# An antibody Fv against a bacterial 4Fe-4S ferredoxin

The binder covered a patch of this bacterial 4Fe-4S ferredoxin made up of a short helix, a cysteine-containing loop and an acidic turn. All structures and binding effects described here were computed rather than measured.

Target: MTKQKPKGTRKKKCIVEINREWCKGCGICIAFCPKGALTGGDDDKACWSPENCICCGACELRCPDMAIEVKQE

Starting Fv: VH: QVQLKQSGPGLVQPSQSLSITCTVSGFSLTSYSVHWVRQSPGKGLEWLGVIYSDGNTRYNTPFTSRLSINKDNSKSQVFFKMNSLQSNDTAIYYCARRLSSYDQAFAYWGQGTLVTVSA VL: DILLTQSPVILSVSPGERVSFSCRASQSIGYMVHWYQQRTNGSPRLLIKYATNLESGIPSRFSGSGSGTDFTLSINSVESEDIADYYCQQNVGKPKTFGAGTKLELK

The predicted pose of the binder on its target:
């Protein structure tokens, strides 16, 4: 999806899965999420909220521990 | 009402151990982590470590060899122990809790425990 | 470690003046900075979370701004109860780190 969003296009849907065993709580995905769809939990690990997610995949690409998978629906 | 109340050890001799108990109320230690932060003239505010709700711990790297954090969930108590204190460990030691399960800001702090290591 | 550099070390202002506290991160941390107030003999008090979000119970004269590496805490009209040290803090990197603080004093 480009930055030029056509009017009336369908919503993107995805599932963002975080492997909590692999995640080390570095916070990179949280800091660089453009829509604030990831926050830190009390265990310092990323927590995903689907409401603001645009399914861009940046969190998956940036995770140094490869703990995040974005599954398109 | 969330509260963290700390015991107060006071004066410690060089190379001895420090023990502080943080007694919590208004929340369960099975639901929230408890963090430890100290404040010294030399290094200011310094994060020391955490005990998570599941009992796992993490320590700031300079302290891994001498810091131990434990808890008793049923007594609502967190135990901070640091060995081999030297004069530069003189500081106010705090226990702290985050605002919520979704928020990492430290909203709740104990009153602090002043620890003085004699020269 | 992510270094947070606060400037200036001391701010001296008259009551009613606007004051700003600077916090600069050694690398981008997005909006992941928190601000604390500490009065003499007190524990740190959360003022601002996530760069801009005013904590419940904090007077509206406090505000925060910035993102990336450059963050500002502002008091738009300083009151005598605002005499304190002010700290920024980040949770992105390991370890979690604080700035060295800025002392606010009245002239």
């Amino acid at each position: 999806m480009t930055k030029q969003k056509p009017k009336g296009t369908r919503k993107k849907k995805c599932i963002v899965e975080i492997n909590r065993e692999w995640c080390k709580g570095c916070g990179i995905c949280i800091a660089f999420c453009p829509k604030g769809a990831l926050t830190g939990g009390d265990d310092d690990k990323a927590c995903w909220s689907p409401e603001n997610c645009i399914c861009c995949g940046a969190c998956e690409l940036r995770c140094p521990d490869m703990a995040i998978e974005v599954k398109q629906e | 009402q969330v509260q963290l109340k700390q015991s107060g050890p006071g004066l410690v001799q060089p190379s001895q151990s420090l023990s502080i108990t943080c007694t919590v109320s208004g929340f369960s230690l099975t639901s929230y982590s408890v963090h430890w932060v100290r404040q010294s003239p030399g290094k200011g505010l310094e994060w020391l470590g955490v005990i998570y709700s599941d009992g796992n711990t993490r320590y700031n790297t300079p302290f891994t060899s001498r810091l131990s954090i434990n808890k008793d969930n049923s007594k609502s108590q967190v135990f901070f122990k640091m060995n081999s204190l030297q004069s530069n460990d003189t500081a106010i030691y705090y226990c702290a809790r985050r605002l919520s399960s979704y928020d990492q800001a430290f909203a709740y702090w104990g009153q602090g425990t002043l620890v003085t290591v004699s020269a | 470690d992510i270094l947070l550099t606060q400037s200036p070390v001391i701010l001296s202002v008259s009551p009613g003046e606007r004051v700003s506290f600077s916090c600069r991160a050694s690398q981008s941390i997005g909006y992941m900075v928190h601000w604390y107030q500490q009065r003499t003999n007190g524990s740190p008090r959360l003022l601002i979370k996530y760069a801009t979000n005013l904590e419940s119970g904090i007077p509206s004269r406090f505000s925060g701004s910035g993102s990336g590496t450059d963050f500002t805490l502002s008091i738009n009209s300083v009151e005598s109860e605002d005499i304190a040290d002010y700290y920024c803090q980040q949770n992105v990197g390991k370890p979690k780190t604080f700035g060295a603080g800025t002392k606010l004093e009245l002239k």

Numbering is sequential along each chain. Binder residues carry a VH or VL prefix, and target residues carry none. At the start, VH S33, VH Y52, VH R98, VH S101, VH Q104 and VL K96 engaged the stretch from G40 to D44. VL M32 and VL V92 rested on the helix at I30 and A31, while VH R58 and VL K94 hydrogen-bonded to the K24 backbone. Each candidate was built on the template, meaning the best design so far, and compared with it.

## The acidic turn

The candidate with VH Y52→E, VH S101→Y and VL Y31→F was judged against the template, and its predicted binding was worse. It had no reliable pose. VH Y52, in CDR-H2, had packed on D43 and D44 and hydrogen-bonded to D44, so glutamate there may have been repelled. VH S101 had bonded to D42 through its backbone, while VL Y31 only grazed G36 and L38.

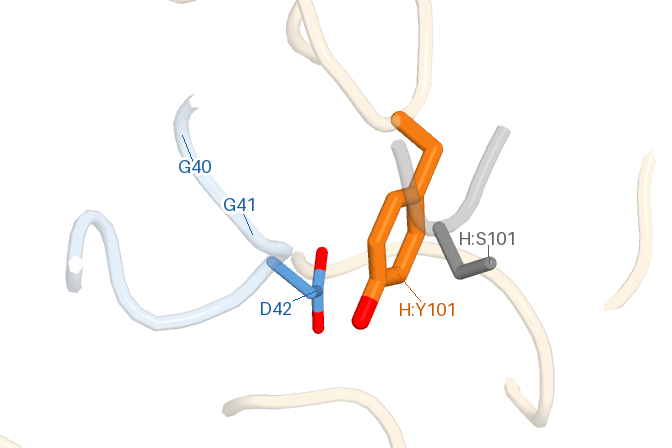
VH S101→Y beside G40, G41 and D42, with the old side chain gray, the new one orange and target residues blue. The close-ups each come from a single predicted structure, whose polar contacts are dashed; the discussion ignores those that don't recur across predictions.

In silico, VH S33→P, VH Y52→S and VL G93→S lowered affinity. The complex could not be modelled with confidence. VH S33, in CDR-H1, had bonded to D42 through both backbone and side chain, and proline has neither an amide hydrogen nor a hydroxyl. Serine also lacks the packing surface of VH Y52. VL G93 had only brushed C26.

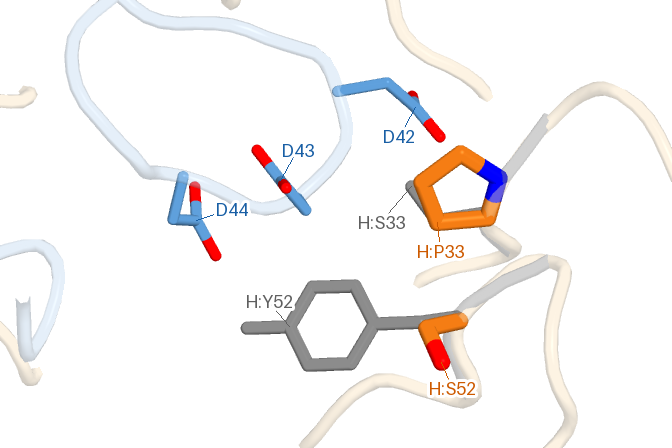
VH Y52→S and VH S33→P near D42, D43 and D44, laid onto the template's pose.

With VH S33→H, VH Q104→D and VL G30→L, predicted affinity fell. No dependable pose emerged. VH Q104, in CDR-H3, had packed on G40 and hydrogen-bonded to D44, whose charge would oppose an aspartate. Histidine may also have crowded D42. VL G30 had made only faint contact with A31.

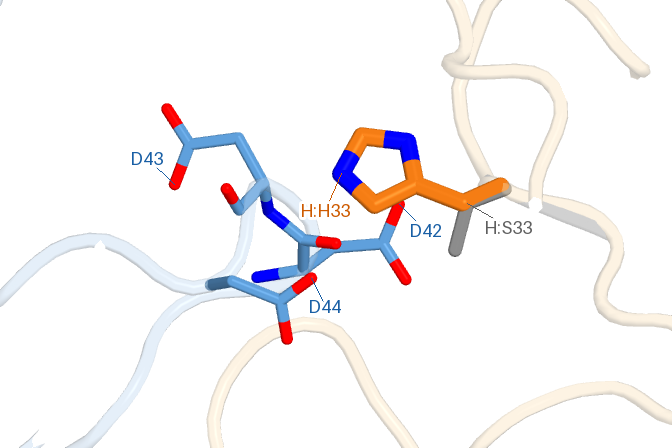
VH S33→H near D42, D43 and D44, laid onto the template's pose.

The candidate with VH R98→Y, VL I29→V and VL G30→R was predicted to bind about as well as the template, which was kept. In CDR-H3, VH Y98 traded a salt bridge to D44 and a bond to the D42 backbone for a hydrogen bond to D44 and packing on D42. In CDR-L1, VL R30 bonded to the I30 backbone, while VL V29 lost a marginal contact with A31. Gains and losses may have balanced.

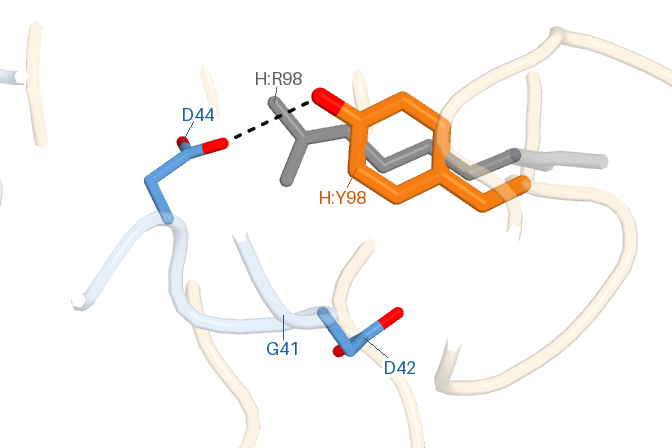
VH R98→Y beside G41, D42 and D44.

In silico, VH Y52→D, VH S101→N and VL G93→D weakened binding. The pose was uncertain, leaving the fate of the contacts with D42 and C26 unknown. Replacing the VH Y52 ring with a carboxylate beside D43 and D44 plausibly cost packing and added repulsion.

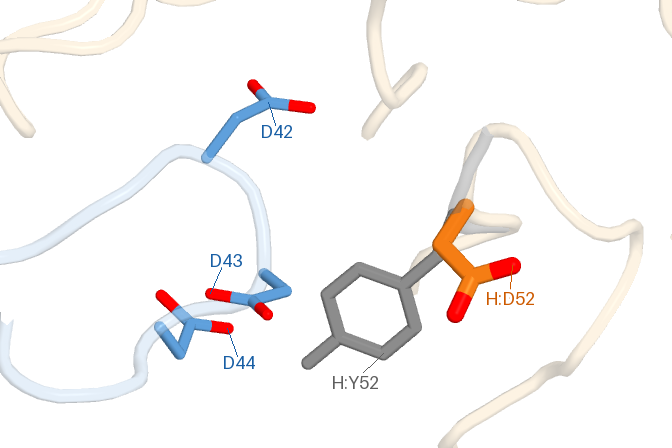
VH Y52→D near D42, D43 and D44, laid onto the template's pose.

## The helix and the surrounding loops

With VL I29→V, VL V92→P and VL K94→S, predicted affinity rose, and this candidate became the template. VL V29 still grazed A31, and VL P92 packed on it as valine had. VL S94 gave up the lysine's bond to K24, while VH R58 gained one to the G25 backbone. Proline may have stiffened CDR-L3, but no mutation could be credited alone.

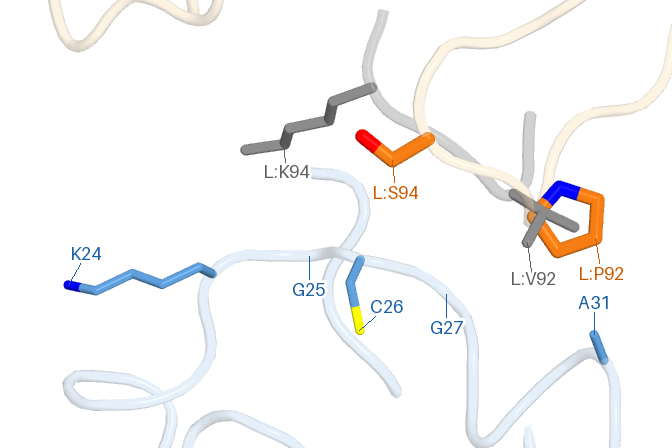
VL V92→P and VL K94→S near K24, G25, C26, G27 and A31.

The candidate with VH S31→M, VH Y32→A and VL M32→R was judged far worse in predicted binding. It could not be placed reliably. The two CDR-H1 residues had only skirted D42, whereas VL M32 had packed on I30. A charged group against that nonpolar side chain was a plausible cause.

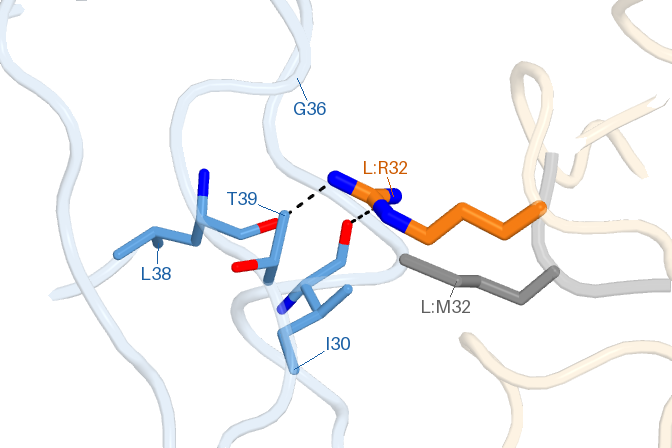
VL M32→R near I30, G36, L38 and T39.

In silico, VH Y32→R, VH S101→E and VL P95→I raised affinity, and all three were carried forward. VH R32 stayed at the edge of D42, where a positive charge may have helped. VH E101 kept the backbone bond to D42, which needs no particular side-chain group. VL position 95 remained without a steady contact, but neighboring VL S94 gained a backbone bond to C26.

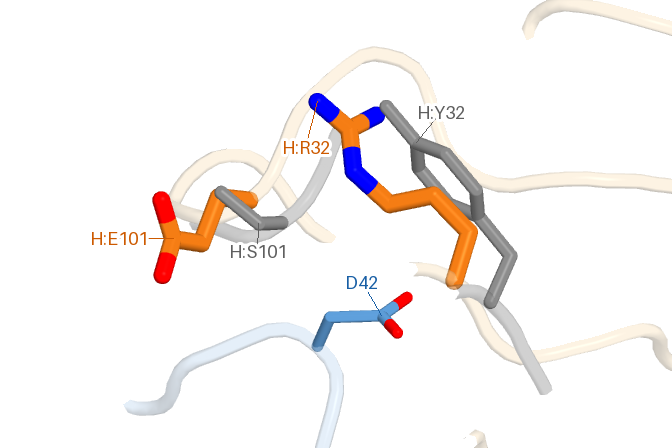
VH S101→E and VH Y32→R beside D42.

With VH Y102→M, VL Y31→T and VL S94→P, predicted affinity stayed about where it was, and the template stood. VH M102 packed on G41 and C47, where tyrosine had merely grazed G40, and VH R58 gained a salt bridge to D44. Possibly offsetting this, VL P94 lost the backbone bond to C26, and VL T31 lost a faint contact with G36.

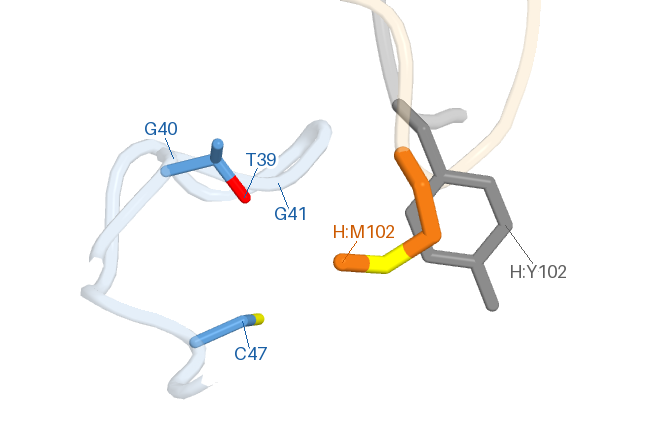
VH Y102→M near T39, G40, G41 and C47.

## CDR-H2 and the rim of the site

The candidate with VH Y52→V, VH Q104→N and VL G93→L had far worse predicted binding than the template. No convincing pose was found. Valine cannot hydrogen-bond to D44 through its side chain, and asparagine may have been too short to bridge G41 and D44 as VH Q104 did. Leucine also added bulk near C26.

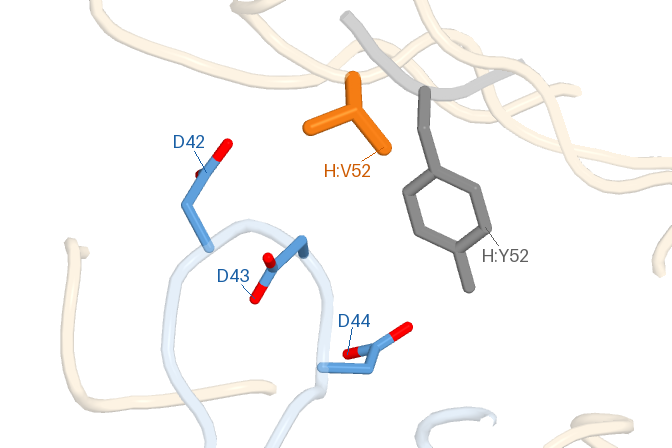
VH Y52→V beside D42, D43 and D44.

In silico, VH Y52→M, VH R58→T and VL N91→D lowered affinity sharply. The binding geometry was unresolved. The mutations removed the tyrosine hydroxyl that bonded to D44 and the arginine that reached the K24 and G25 backbones. They also put an acid in CDR-L3 close to D44, which probably disfavored it.

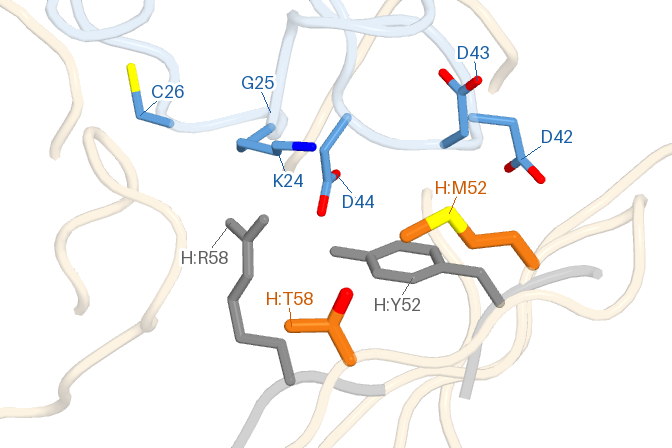
VH Y52→M and VH R58→T near K24, G25, C26 and D42 to D44.

With VH R58→S, VH S100→H and VL P92→V, predicted affinity was essentially unchanged, and the template was retained. VH S58 no longer reached K24 or G25, and VL S94 lost its bond to C26. VL V92 still packed on A31, and VH H100 remained peripheral to D42. New contacts, from VH Y102 to C47 and from VL Y31 to the L38 backbone, may have compensated.

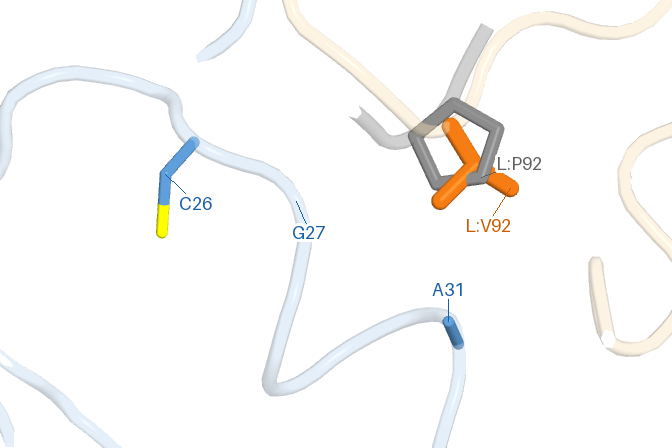
VL P92→V near C26, G27 and A31.

The candidate with VH S33→Y, VH R58→Y and VH Q104→H was predicted to bind far worse. It yielded no trustworthy pose. Rings replaced three residues that had hydrogen-bonded to D42, to K24 and G25, and to G41 and D44, respectively. Crowding at the turn was a possible explanation.

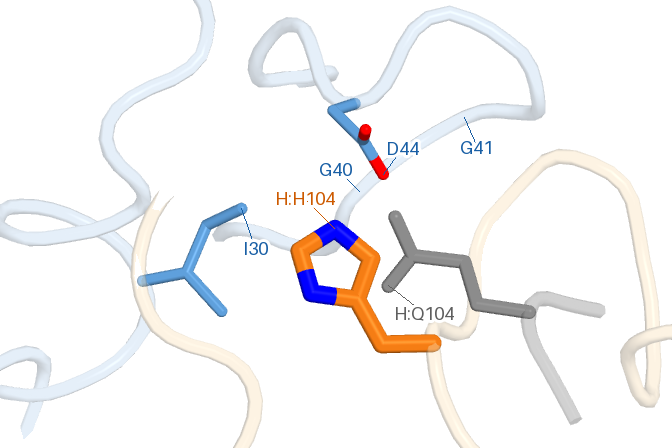
VH Q104→H near I30, G40, G41 and D44.

## CDR-H3 and the VL face

In silico, VH R98→N, VL G30→Y and VL P92→I reduced affinity. Several contacts were nevertheless gained. VL Y30 bonded to the C33 backbone and packed on P34, K35 and G36, VL I92 packed on I30 as well as A31, and VH S33 bonded to the D42 backbone. VH N98 bonded to D42 but no longer engaged D44, and VL S94 lost its bond to C26. These losses may have outweighed the added packing.

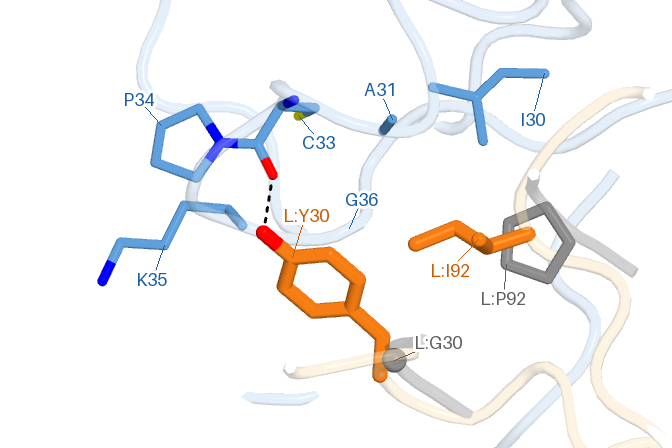
VL G30→Y and VL P92→I near I30, A31 and C33 to G36, with the template laid onto the new pose.

With VH S33→L, VH Q104→M and VL G30→N, predicted affinity fell steeply. The model settled on no clear pose. Nonpolar side chains had replaced the hydroxyl facing D42 and the amide facing D44, possibly leaving both carboxylates without these partners. The effect of VL N30, near A31, could not be separated.

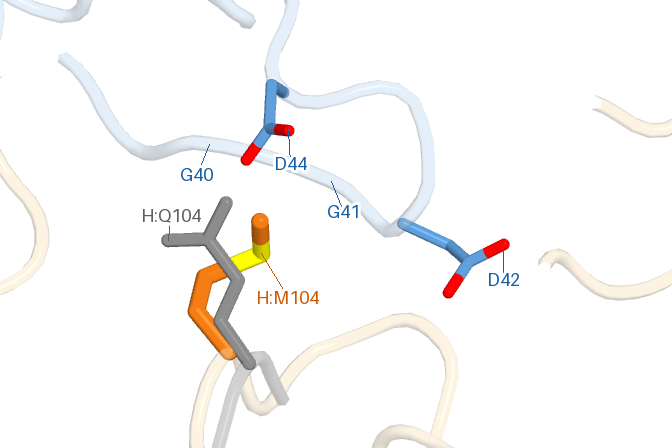
VH Q104→M near G40, G41, D42 and D44, laid onto the template's pose.

The candidate with VH Y52→R, VL S28→P and VL V29→I was judged far worse in predicted binding. Its placement was unreliable. The two CDR-L1 residues had only brushed A31. Arginine complements the charge of D43 and D44, so the result suggested that the shape of VH Y52 mattered, although the proline could also have distorted CDR-L1.

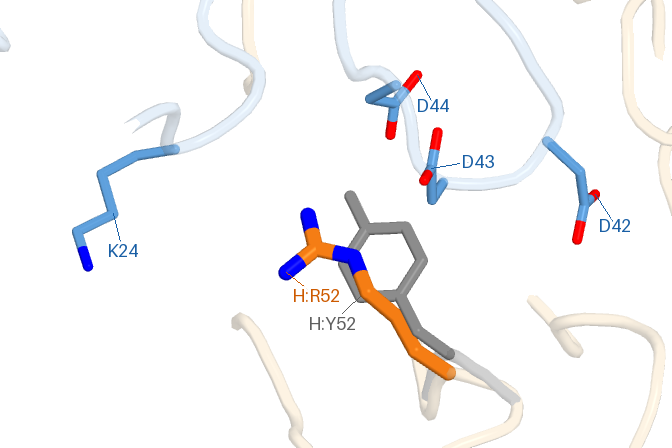
VH Y52→R near K24, D42, D43 and D44, laid onto the template's pose.

In silico, VH R58→V, VH Q104→H and VL K96→Y greatly weakened binding. No pose could be assigned with confidence. Valine could not replace the bonds to K24 and G25. The other two mutations probably disturbed D44 from both chains, altering its hydrogen-bond partner in CDR-H3 and removing its salt bridge to CDR-L3.

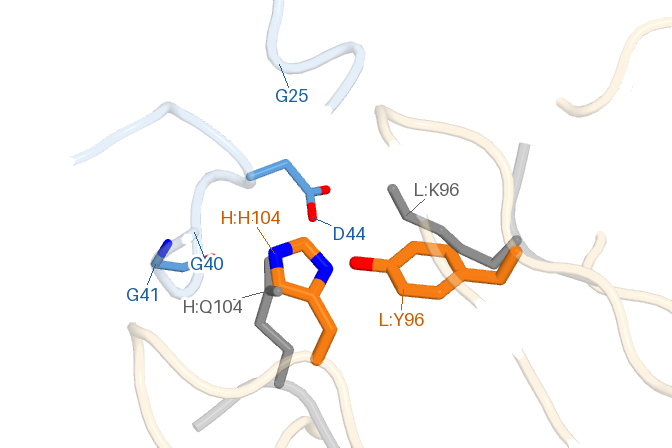
VH Q104→H and VL K96→Y near G25, G40, G41 and D44, laid onto the template's pose.

With VL M32→I, VL V33→L and VL Y50→G, predicted affinity rose greatly, and the candidate became the template. VL I32 still packed on I30, and the other two positions had no steady target contact before or after. The pose shifted, however. VH S33 gained a bond to the D42 backbone, and VH Y52 added packing on D42. VH R98 traded its D42 bond and D44 salt bridge for a bond to the G40 backbone, and VH Q104 lost its bond to G41. Removing the tyrosine from CDR-L2 may have allowed this movement, but the contacts did not single out a cause.

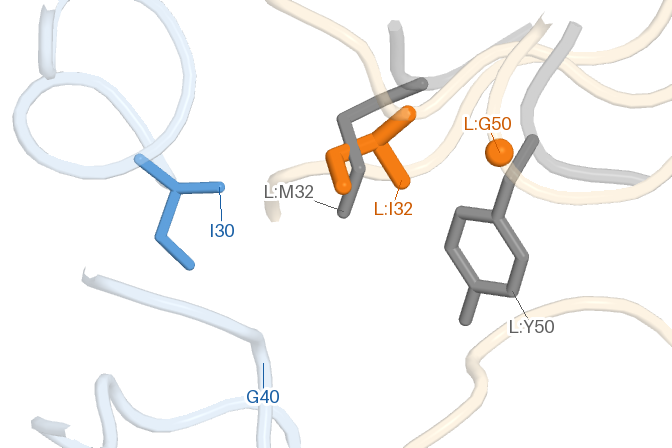
VL M32→I and VL Y50→G near I30 and G40.

## What the target wants from a binder

That last template was the best design overall. It carried VH Y32→R and S101→E, together with VL I29→V, M32→I, V33→L, Y50→G, V92→P, K94→S and P95→I. It was predicted to bind far better than the starting Fv, with moderate confidence in the interface.

Final Fv: VH: QVQLKQSGPGLVQPSQSLSITCTVSGFSLTSRSVHWVRQSPGKGLEWLGVIYSDGNTRYNTPFTSRLSINKDNSKSQVFFKMNSLQSNDTAIYYCARRLSEYDQAFAYWGQGTLVTVSA VL: DILLTQSPVILSVSPGERVSFSCRASQSVGYILHWYQQRTNGSPRLLIKGATNLESGIPSRFSGSGSGTDFTLSINSVESEDIADYYCQQNPGSIKTFGAGTKLELK

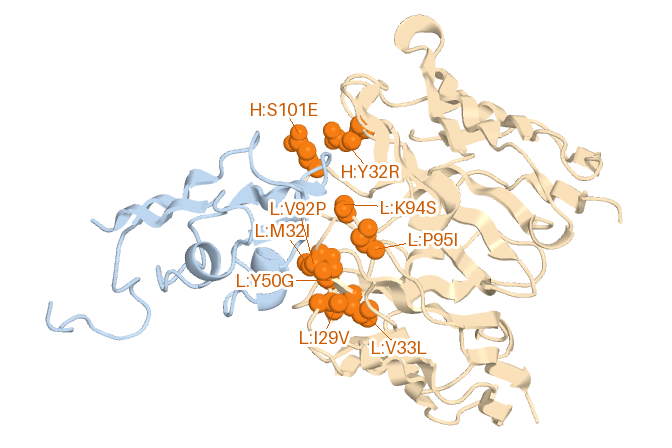
The final complex, with the target pale blue, the binder pale orange and side chains that differ from the start shown as orange spheres.

At the acidic turn, the predictions favored well-fitted hydrogen-bond donors: a small serine at VH 33 for D42, tyrosine at VH 52 across D42 to D44, and glutamine at VH 104 against G40. Every candidate that changed one of these fared worse, though always alongside other mutations. VL K96 supplied the remaining salt bridge to D44. VH R98 ended up bonding to the G40 and G41 backbones, and both it and VH R58 could be replaced in some combinations without a predicted loss.

At the helix, the predictions favored compact nonpolar side chains, with isoleucine at VL 32 and proline or valine at VL 92. VL S28 and VL G30 bonded to the A31 backbone in the final design, and VL S94 to that of G25. The predictions argued against bulk at VH 33, charge at VL 32, and acids facing D44 from VH 52, VH 104 or VL 91.